# A nanobody against a Bacillales DUF4363 family protein

This site asks a binder to cover greasy leucine and tyrosine side chains while also satisfying the charged groups and exposed backbone around them. The target is a DUF4363 family protein from Bacillales, possibly a single domain of it, and the binder is a nanobody. All structures and outcomes here are computed, and none has been tested experimentally.

Target sequence: MKKITIVFILLLSMLSGCSNQVGGNDFFKHIEQLEQSLDASNWNKITNQAEALEEIFVSNKWKIQLLGDEGEYEGLHESINNLIAAAKEKDSTSTRLGLATVKSILGEIYSL

Starting nanobody: EVQLVESGGGLVQAGGSLRLSCVASGIGASLNAAAWYRQPPGNERDWVATINRRGTKYADSVKGRFTVSRDNAKNTLYLQMNSLEPEDTATYYCWDFLREIWGQGTLVTVSS

Structure prediction before any mutation:
Amino acid sequence: MKKITIVFILLLSMLSGCSNQVGGNDFFKHIEQLEQSLDASNWNKITNQAEALEEIFVSNKWKIQLLGDEGEYEGLHESINNLIAAAKEKDSTSTRLGLATVKSILGEIYSL
Amino acid sequence: EVQLVESGGGLVQAGGSLRLSCVASGIGASLNAAAWYRQPPGNERDWVATINRRGTKYADSVKGRFTVSRDNAKNTLYLQMNSLEPEDTATYYCWDFLREIWGQGTLVTVSS
């Protein structure tokens, strides 16, 4: 039955690395998956993943507020909203630019 | 595969000082965005201080008494605790924001 738990995690999680311990920020893992979806031009998946970033943002608000400042928190939220809008328009250039902006702000917040 | 190990806890009289260390080990270990938390006996884990590339933040209860610092060459986070009070008695934990992992904790007991 322990194998069922591992399979469950693999089916429900985009974290399938066998060598990694728990750890790794939901934002960065999700962004990598969104980049893959963009490379495959899977717009339904891209749109759903962009919308999911809003939920990840809300769930991680306390971390962002401890690490960053109000301007970074607000800028990140605005960038996610712009990314969602671009994805809904199936605008590849704007979606990639929006994603790059989200990554840049997260890099500042997490000191990457 | 990154692990955090806290040390430096112990018994100290009120008014005294202690210096805690948190060492990050493992392949790719770094503590760019990190925090100290503490858990008083029988209570929830409380935020103490945060450090990243842009600076430091402190809980009001420790401002002016505690100082967080980092030695990047040693992948080590420090917490200098001065003017200790019995209310500072707690298990102190190190937190890595990027990997979302905790250390095992180090106990600090401040006697009156």
């Amino acid at each position: 039955m322990k194998k069922i738990t591992i399979v469950f995690i693999l089916l429900l999680s985009m974290l399938s690395g066998c060598s990694n311990q728990v750890g790794g920020n939901d934002f960065f893992k999700h962004i990598e998956q969104l980049e893959q979806s963009l490379d495959a031009s899977n717009w339904n998946k891209i749109t759903n993943q962009a919308e999911a970033l809003e939920e990840i943002f809300v769930s991680n608000k306390w971390k962002i507020q401890l690490l960053g400042d109000e301007g970074e928190y607000e800028g990140l939220h605005e960038s996610i909203n712009n990314l969602i809008a671009a994805a809904k328009e199936k605008d590849s250039t704007s979606t990639r630019l929006g994603l790059a902006t989200v990554k840049s702000i997260l890099g500042e917040i997490y000191s990457l | 595969e990154v692990q955090l190990v806290e040390s430096g806890g112990g018994l100290v009289q009120a008014g005294g000082s202690l210096r805690l260390s948190c060492v990050a080990s493992g392949i790719g270990a770094s503590l760019n965005a990190a925090a100290w938390y503490r858990q008083p006996p029988g209570n929830e884990r409380d935020w103490v201080a945060t450090i990243n590339r842009r600076g430091t933040k402190y809980a009001d209860s420790v401002k002016g008494r505690f100082t967080v610092s980092r030695d990047n060459a040693k992948n080590t986070l420090y917490l200098q605790m001065n003017s200790l009070e019995p209310e500072d008695t707690a298990t102190y934990y190190c937190w890595d924001f990027l990997r979302e992992i905790w250390g095992q904790g180090t106990l600090v007991t401040v006697s009156s």

Numbering is sequential along each chain and follows no antibody scheme. Replacements are always in the binder. Each candidate is built on, and compared with, the current lead, initially the starting nanobody.

## L98T/R99K

In CDR3, L98 rests against target F28 and L112 and shares a backbone hydrogen bond with target N25. R99 only grazes target G23 and G24.

The L98T/R99K form is predicted to grip the target about as tightly, so the lead stays. T98 keeps N25 and F28 but loses L112, while K99 bonds backbone to backbone with G24. Binder N52 and R54 gain links to target I109 and E108. Gains and losses may cancel.

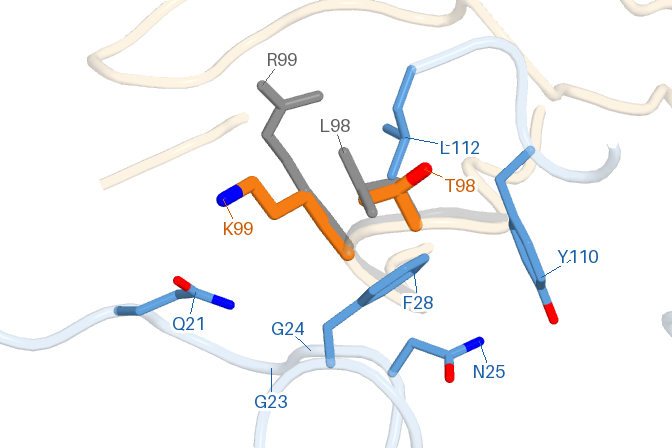
L98T/R99K near target G24, N25, F28 and L112, with old side chains gray, new ones orange and target residues blue. Each close-up shows one of several predicted models, with close polar atoms joined by dashes; the discussion ignores those that don't recur across predictions.

## F97Y

F97 in CDR3 sits against target K63, L66, L67 and Y110.

This variant's predicted grip is looser than before, and it is dropped. No reliable pose emerges. Tyrosine adds only a hydroxyl, which may be hard to accommodate in these largely nonpolar surroundings.

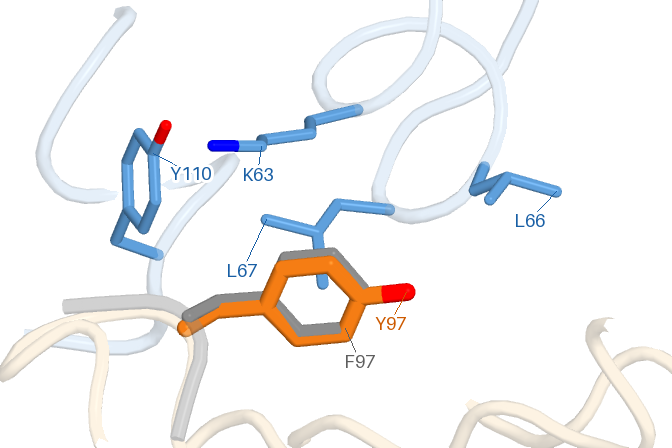
F97Y beside target K63, L66, L67 and Y110.

## N32D/T50W

N32 in CDR1 touches target S111 and hydrogen bonds to its backbone. T50 in CDR2 lies against target L67.

With N32D/T50W in place, the binder is expected to bind far worse, and the lead stands. The model cannot place it with confidence. Tryptophan may crowd L67, or aspartate may fail to replace the amide's hydrogen bond.

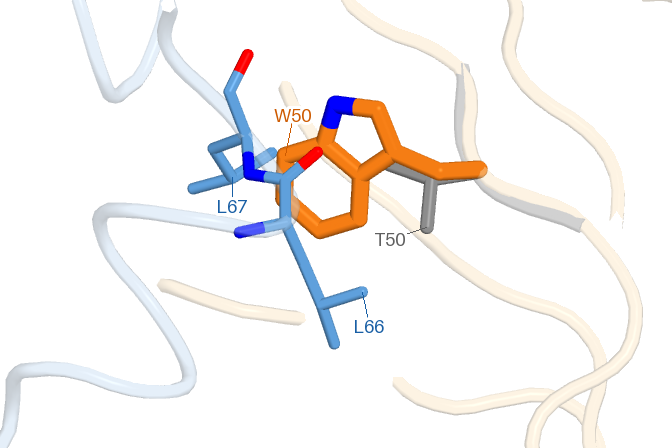
T50W near target L66 and L67, with the variant laid onto the earlier pose.

## L98Q/I101V

L98 contacts target N25, F28 and L112, whereas I101, also in CDR3, has no consistent target contact.

The L98Q/I101V form is predicted to grip less tightly and is set aside. Without a trustworthy pose, a poorly fitting glutamine cannot be told apart from an effect of valine on the loop's shape.

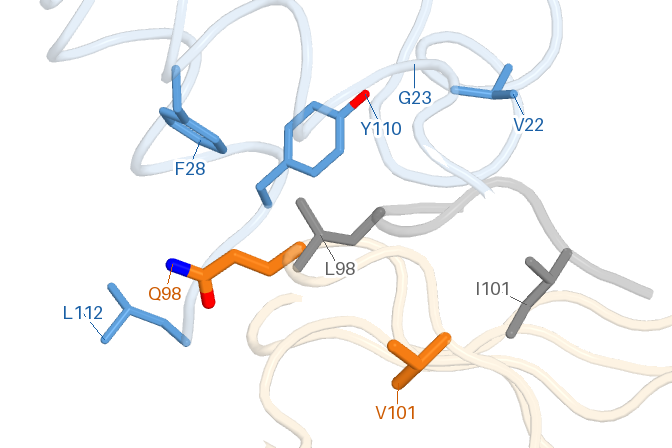
L98Q/I101V near target V22, G23, F28, Y110 and L112.

## L98G

This replacement removes the CDR3 side chain that meets target F28 and L112.

The modelled grip is about the same as before, and the lead is unchanged. G98 keeps the backbone bond to N25. Binder L31 and I51 now reach L112 and A33 bonds to target Y110, while N32 and R53 lose contacts with S111. The leucine seems dispensable, perhaps because other residues compensate.

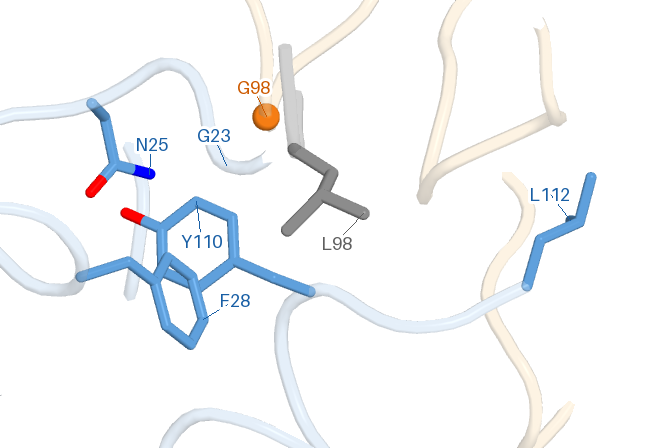
L98G beside target N25, F28, Y110 and L112.

## N52Y

N52 in CDR2 hydrogen bonds to the backbone of target L67.

With N52Y, the binder is expected to bind worse, and the replacement is not kept. Its pose is uncertain. A large ring probably cannot mimic a short amide held close to the target's main chain.

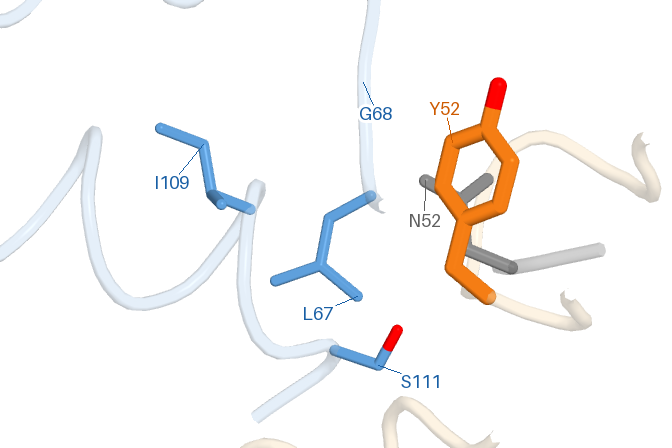
N52Y among target L67, G68, I109 and S111.

## G55R

G55 in CDR2 has no side chain and makes no lasting contact with the target.

The G55R form is predicted to grip far more tightly and becomes the current lead. R55 forms salt bridges with target D69 and E72, lies against G68 and D69, and hydrogen bonds to the L67 backbone. A long, positive side chain suits this acidic patch.

Binder N52 also gains a bond to the target I109 backbone, and R54 a salt bridge with target E108. Both appear with L98T/R99K without a net benefit, so the arginine's own contacts likely matter most.

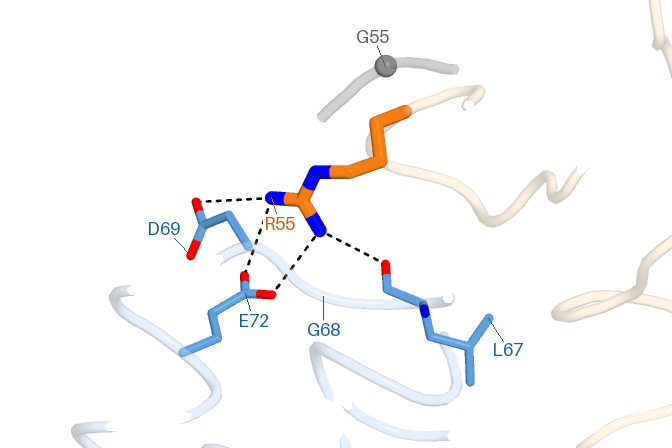
G55R beside target L67, G68, D69 and E72.

## E100I

E100 in CDR3 forms a salt bridge with target K63 and touches G24 and N25.

The variant's computed grip is looser, so the G55R lead remains. I100 still touches G24 and N25 but cannot pair with K63, the likely cost. Binder F97 gains a bond to N25, while K57 loses one to target L66.

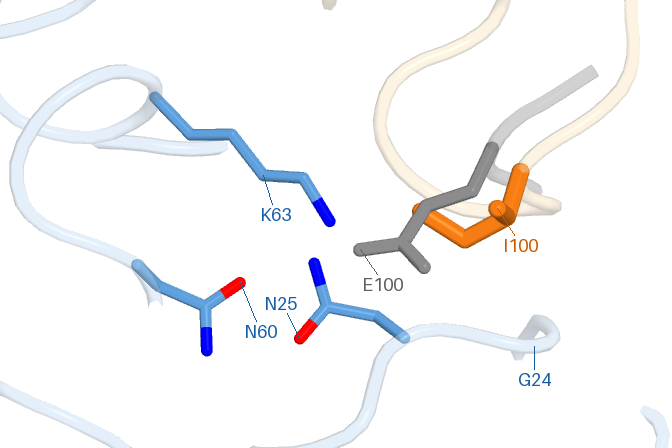
E100I near target G24, N25 and K63.

## L98N/E100D

In the current lead, L98 rests on target V22, F28 and L112, and E100 pairs with target K63 beside G24 and N25.

With L98N/E100D, the binder is expected to bind better, and both replacements are carried forward. N98 hydrogen bonds to the backbones of target N25 and Y110 and nestles against Y110 and L112. D100 keeps the K63 salt bridge and bonds to the target G23 backbone, and binder F97 gains a backbone bond with G24. The shorter side chains may let CDR3 engage more main chain, though this candidate cannot divide the credit.

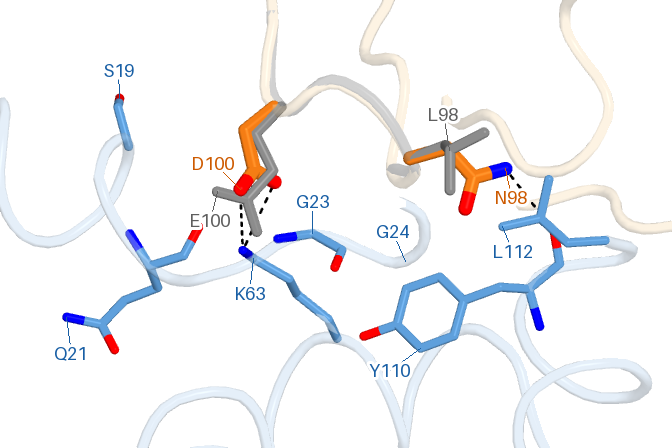
L98N/E100D near target G23, G24, K63, Y110 and L112, with the old binder laid onto the new pose.

## N32L/R53D

N32 in CDR1 and R53 in CDR2 both touch target S111 and hydrogen bond to it.

The N32L/R53D form is predicted to grip more tightly and takes over as the current lead. L32 merely brushes S111. D53 still touches it and keeps the bond made through its own backbone, but loses the other. The thinner contacts do not explain the gain, and neither replacement is isolated.

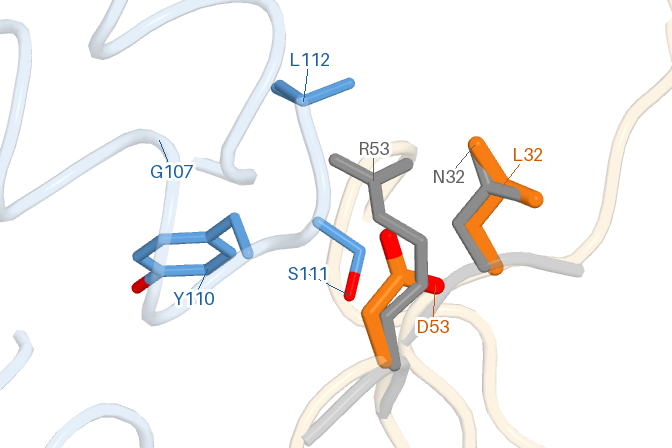
N32L/R53D near target Y110, S111 and L112.

## L32E/T50N

L32 makes only glancing contact with target S111, and T50 leans on target L67.

This variant's predicted grip is far looser, and it is discarded. No dependable pose is found. Like N32D/T50W, it puts an acid at 32 and removes the threonine beside L67, so either feature could account for both results.

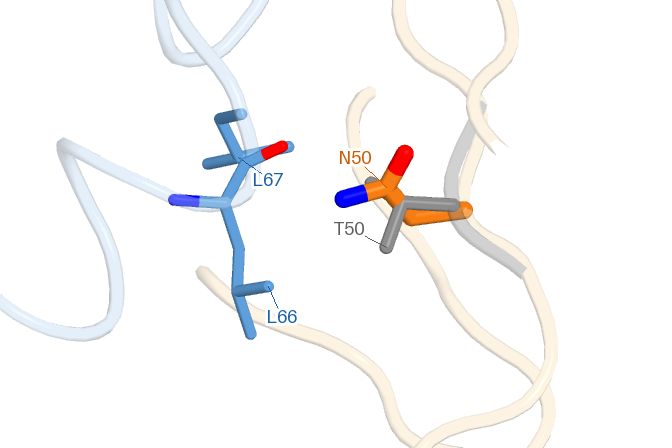
T50N near target L66 and L67, with the variant laid onto the earlier pose.

## L32I/N52I

L32 skims target S111, while N52 now bonds to the backbones of target L67 and I109.

With L32I/N52I, the binder is expected to bind far worse, and the lead holds. The pose is unresolved. Isoleucine's side chain cannot make the hydrogen bonds at 52, a suspicion consistent with N52Y, although L32I may contribute.

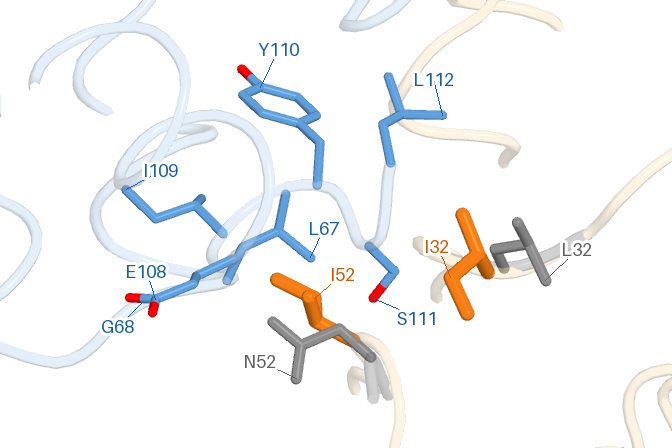
L32I/N52I near target L67, I109 and S111, with the variant laid onto the earlier pose.

## N98L

This restores the starting leucine. N98 currently bonds to the backbones of target G24, N25 and Y110 and touches Y110 and L112.

The N98L form is predicted to grip less tightly, so asparagine stays. Leucine regains F28 and keeps N25 and L112, but gives up G24 and Y110. Binder F97 also loses its G24 bond. This single replacement shows that N98 contributes, probably through those backbone bonds.

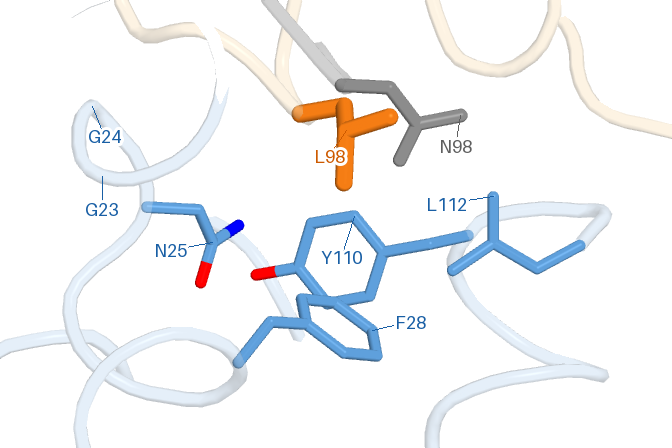
N98L near target G24, N25, F28, Y110 and L112.

## R55Y/F97S

R55 pairs with target D69 and E72. F97 contacts target K63, L66, L67 and Y110 and bonds to the G24 backbone.

The modelled grip is far looser than before, and neither replacement is kept. There is no credible pose. Losing both the positive charge and the aromatic ring at 97 plausibly removes two anchors at once.

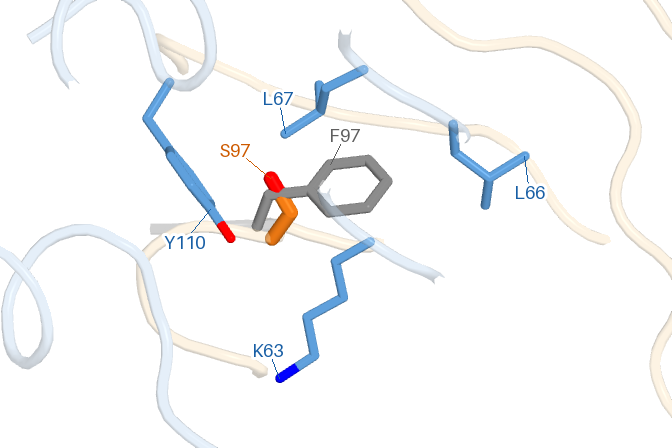
F97S among target K63, L66, L67 and Y110, with the variant laid onto the earlier pose.

## R55P/D100N

R55 bridges to target D69 and E72, while D100 bridges to target K63 and touches V22 and G23.

With R55P/D100N, the binder is expected to bind far worse, leaving the lead in place. The model settles on no firm pose. Neither new residue can form a salt bridge, and proline may also distort CDR2.

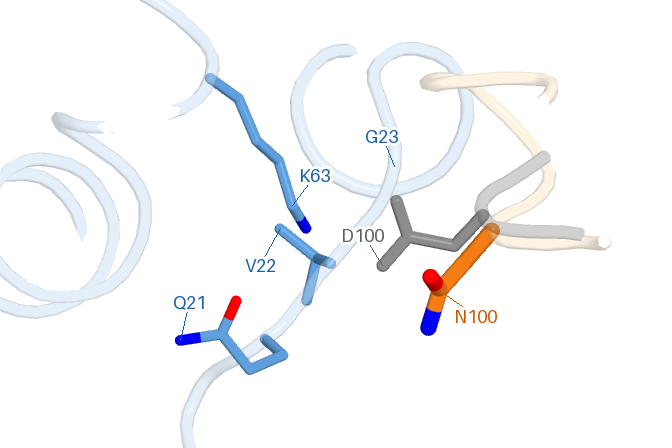
D100N near target V22, G23 and K63, with the variant laid onto the earlier pose.

## N52D/F97L

N52 bonds to the backbones of target L67 and I109, and F97 covers target K63, L66, L67 and Y110.

The N52D/F97L form is predicted to grip far less tightly and is not adopted. It has no reliable placement. Aspartate lacks the amide's hydrogen bond donor, and leucine offers less surface than phenylalanine. Either could be responsible.

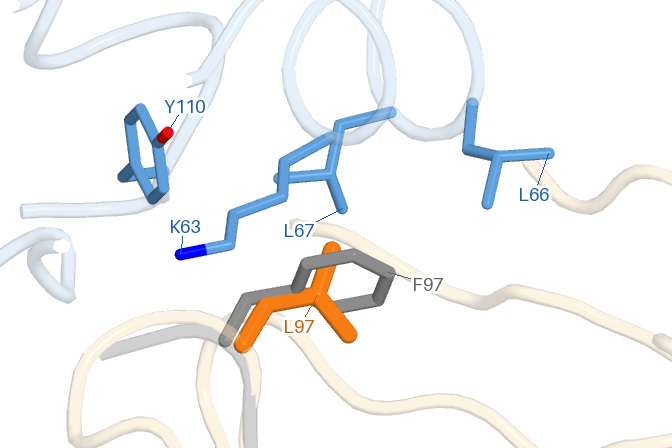
F97L among target K63, L66, L67 and Y110, with the variant laid onto the earlier pose.

## The final design

The best design overall carries N32L/R53D/G55R/L98N/E100D. It has a confidently modelled interface and is predicted to bind far better than the starting nanobody.

Final sequence: EVQLVESGGGLVQAGGSLRLSCVASGIGASLLAAAWYRQPPGNERDWVATINDRRTKYADSVKGRFTVSRDNAKNTLYLQMNSLEPEDTATYYCWDFNRDIWGQGTLVTVSS

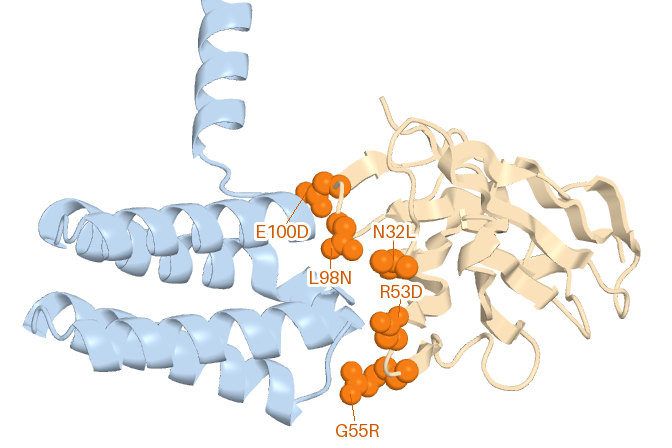
The whole final complex, with the target pale blue, the binder pale orange and side chains that differ from the start as orange spheres.

## What this target wants

The predictions favor a nonpolar center with matched charges around it. Binder F97, A33, T50 and framework W47 together cover target L66, L67 and Y110. Arginine at 55 gives the clearest gain, facing target D69 and E72, while R54 reaches E72 and E108. An acid at 100 answers target K63.

Exposed target backbone is best met by polar groups: binder N52 at L67 and I109, K57 at Q65, L66 and G68, and N98 at G24, N25 and Y110. Position 98 tolerates threonine or glycine in the starting background, but asparagine is preferred to leucine in the final one. L32 and D53 are favored as a pair, for unclear reasons.

The predictions argue against tyrosine at 52 or 97 and isoleucine at 100. On weaker evidence from paired replacements, they also discourage other changes at 52 and 97, removing the charge at 55, replacing T50, and putting an acid at 32.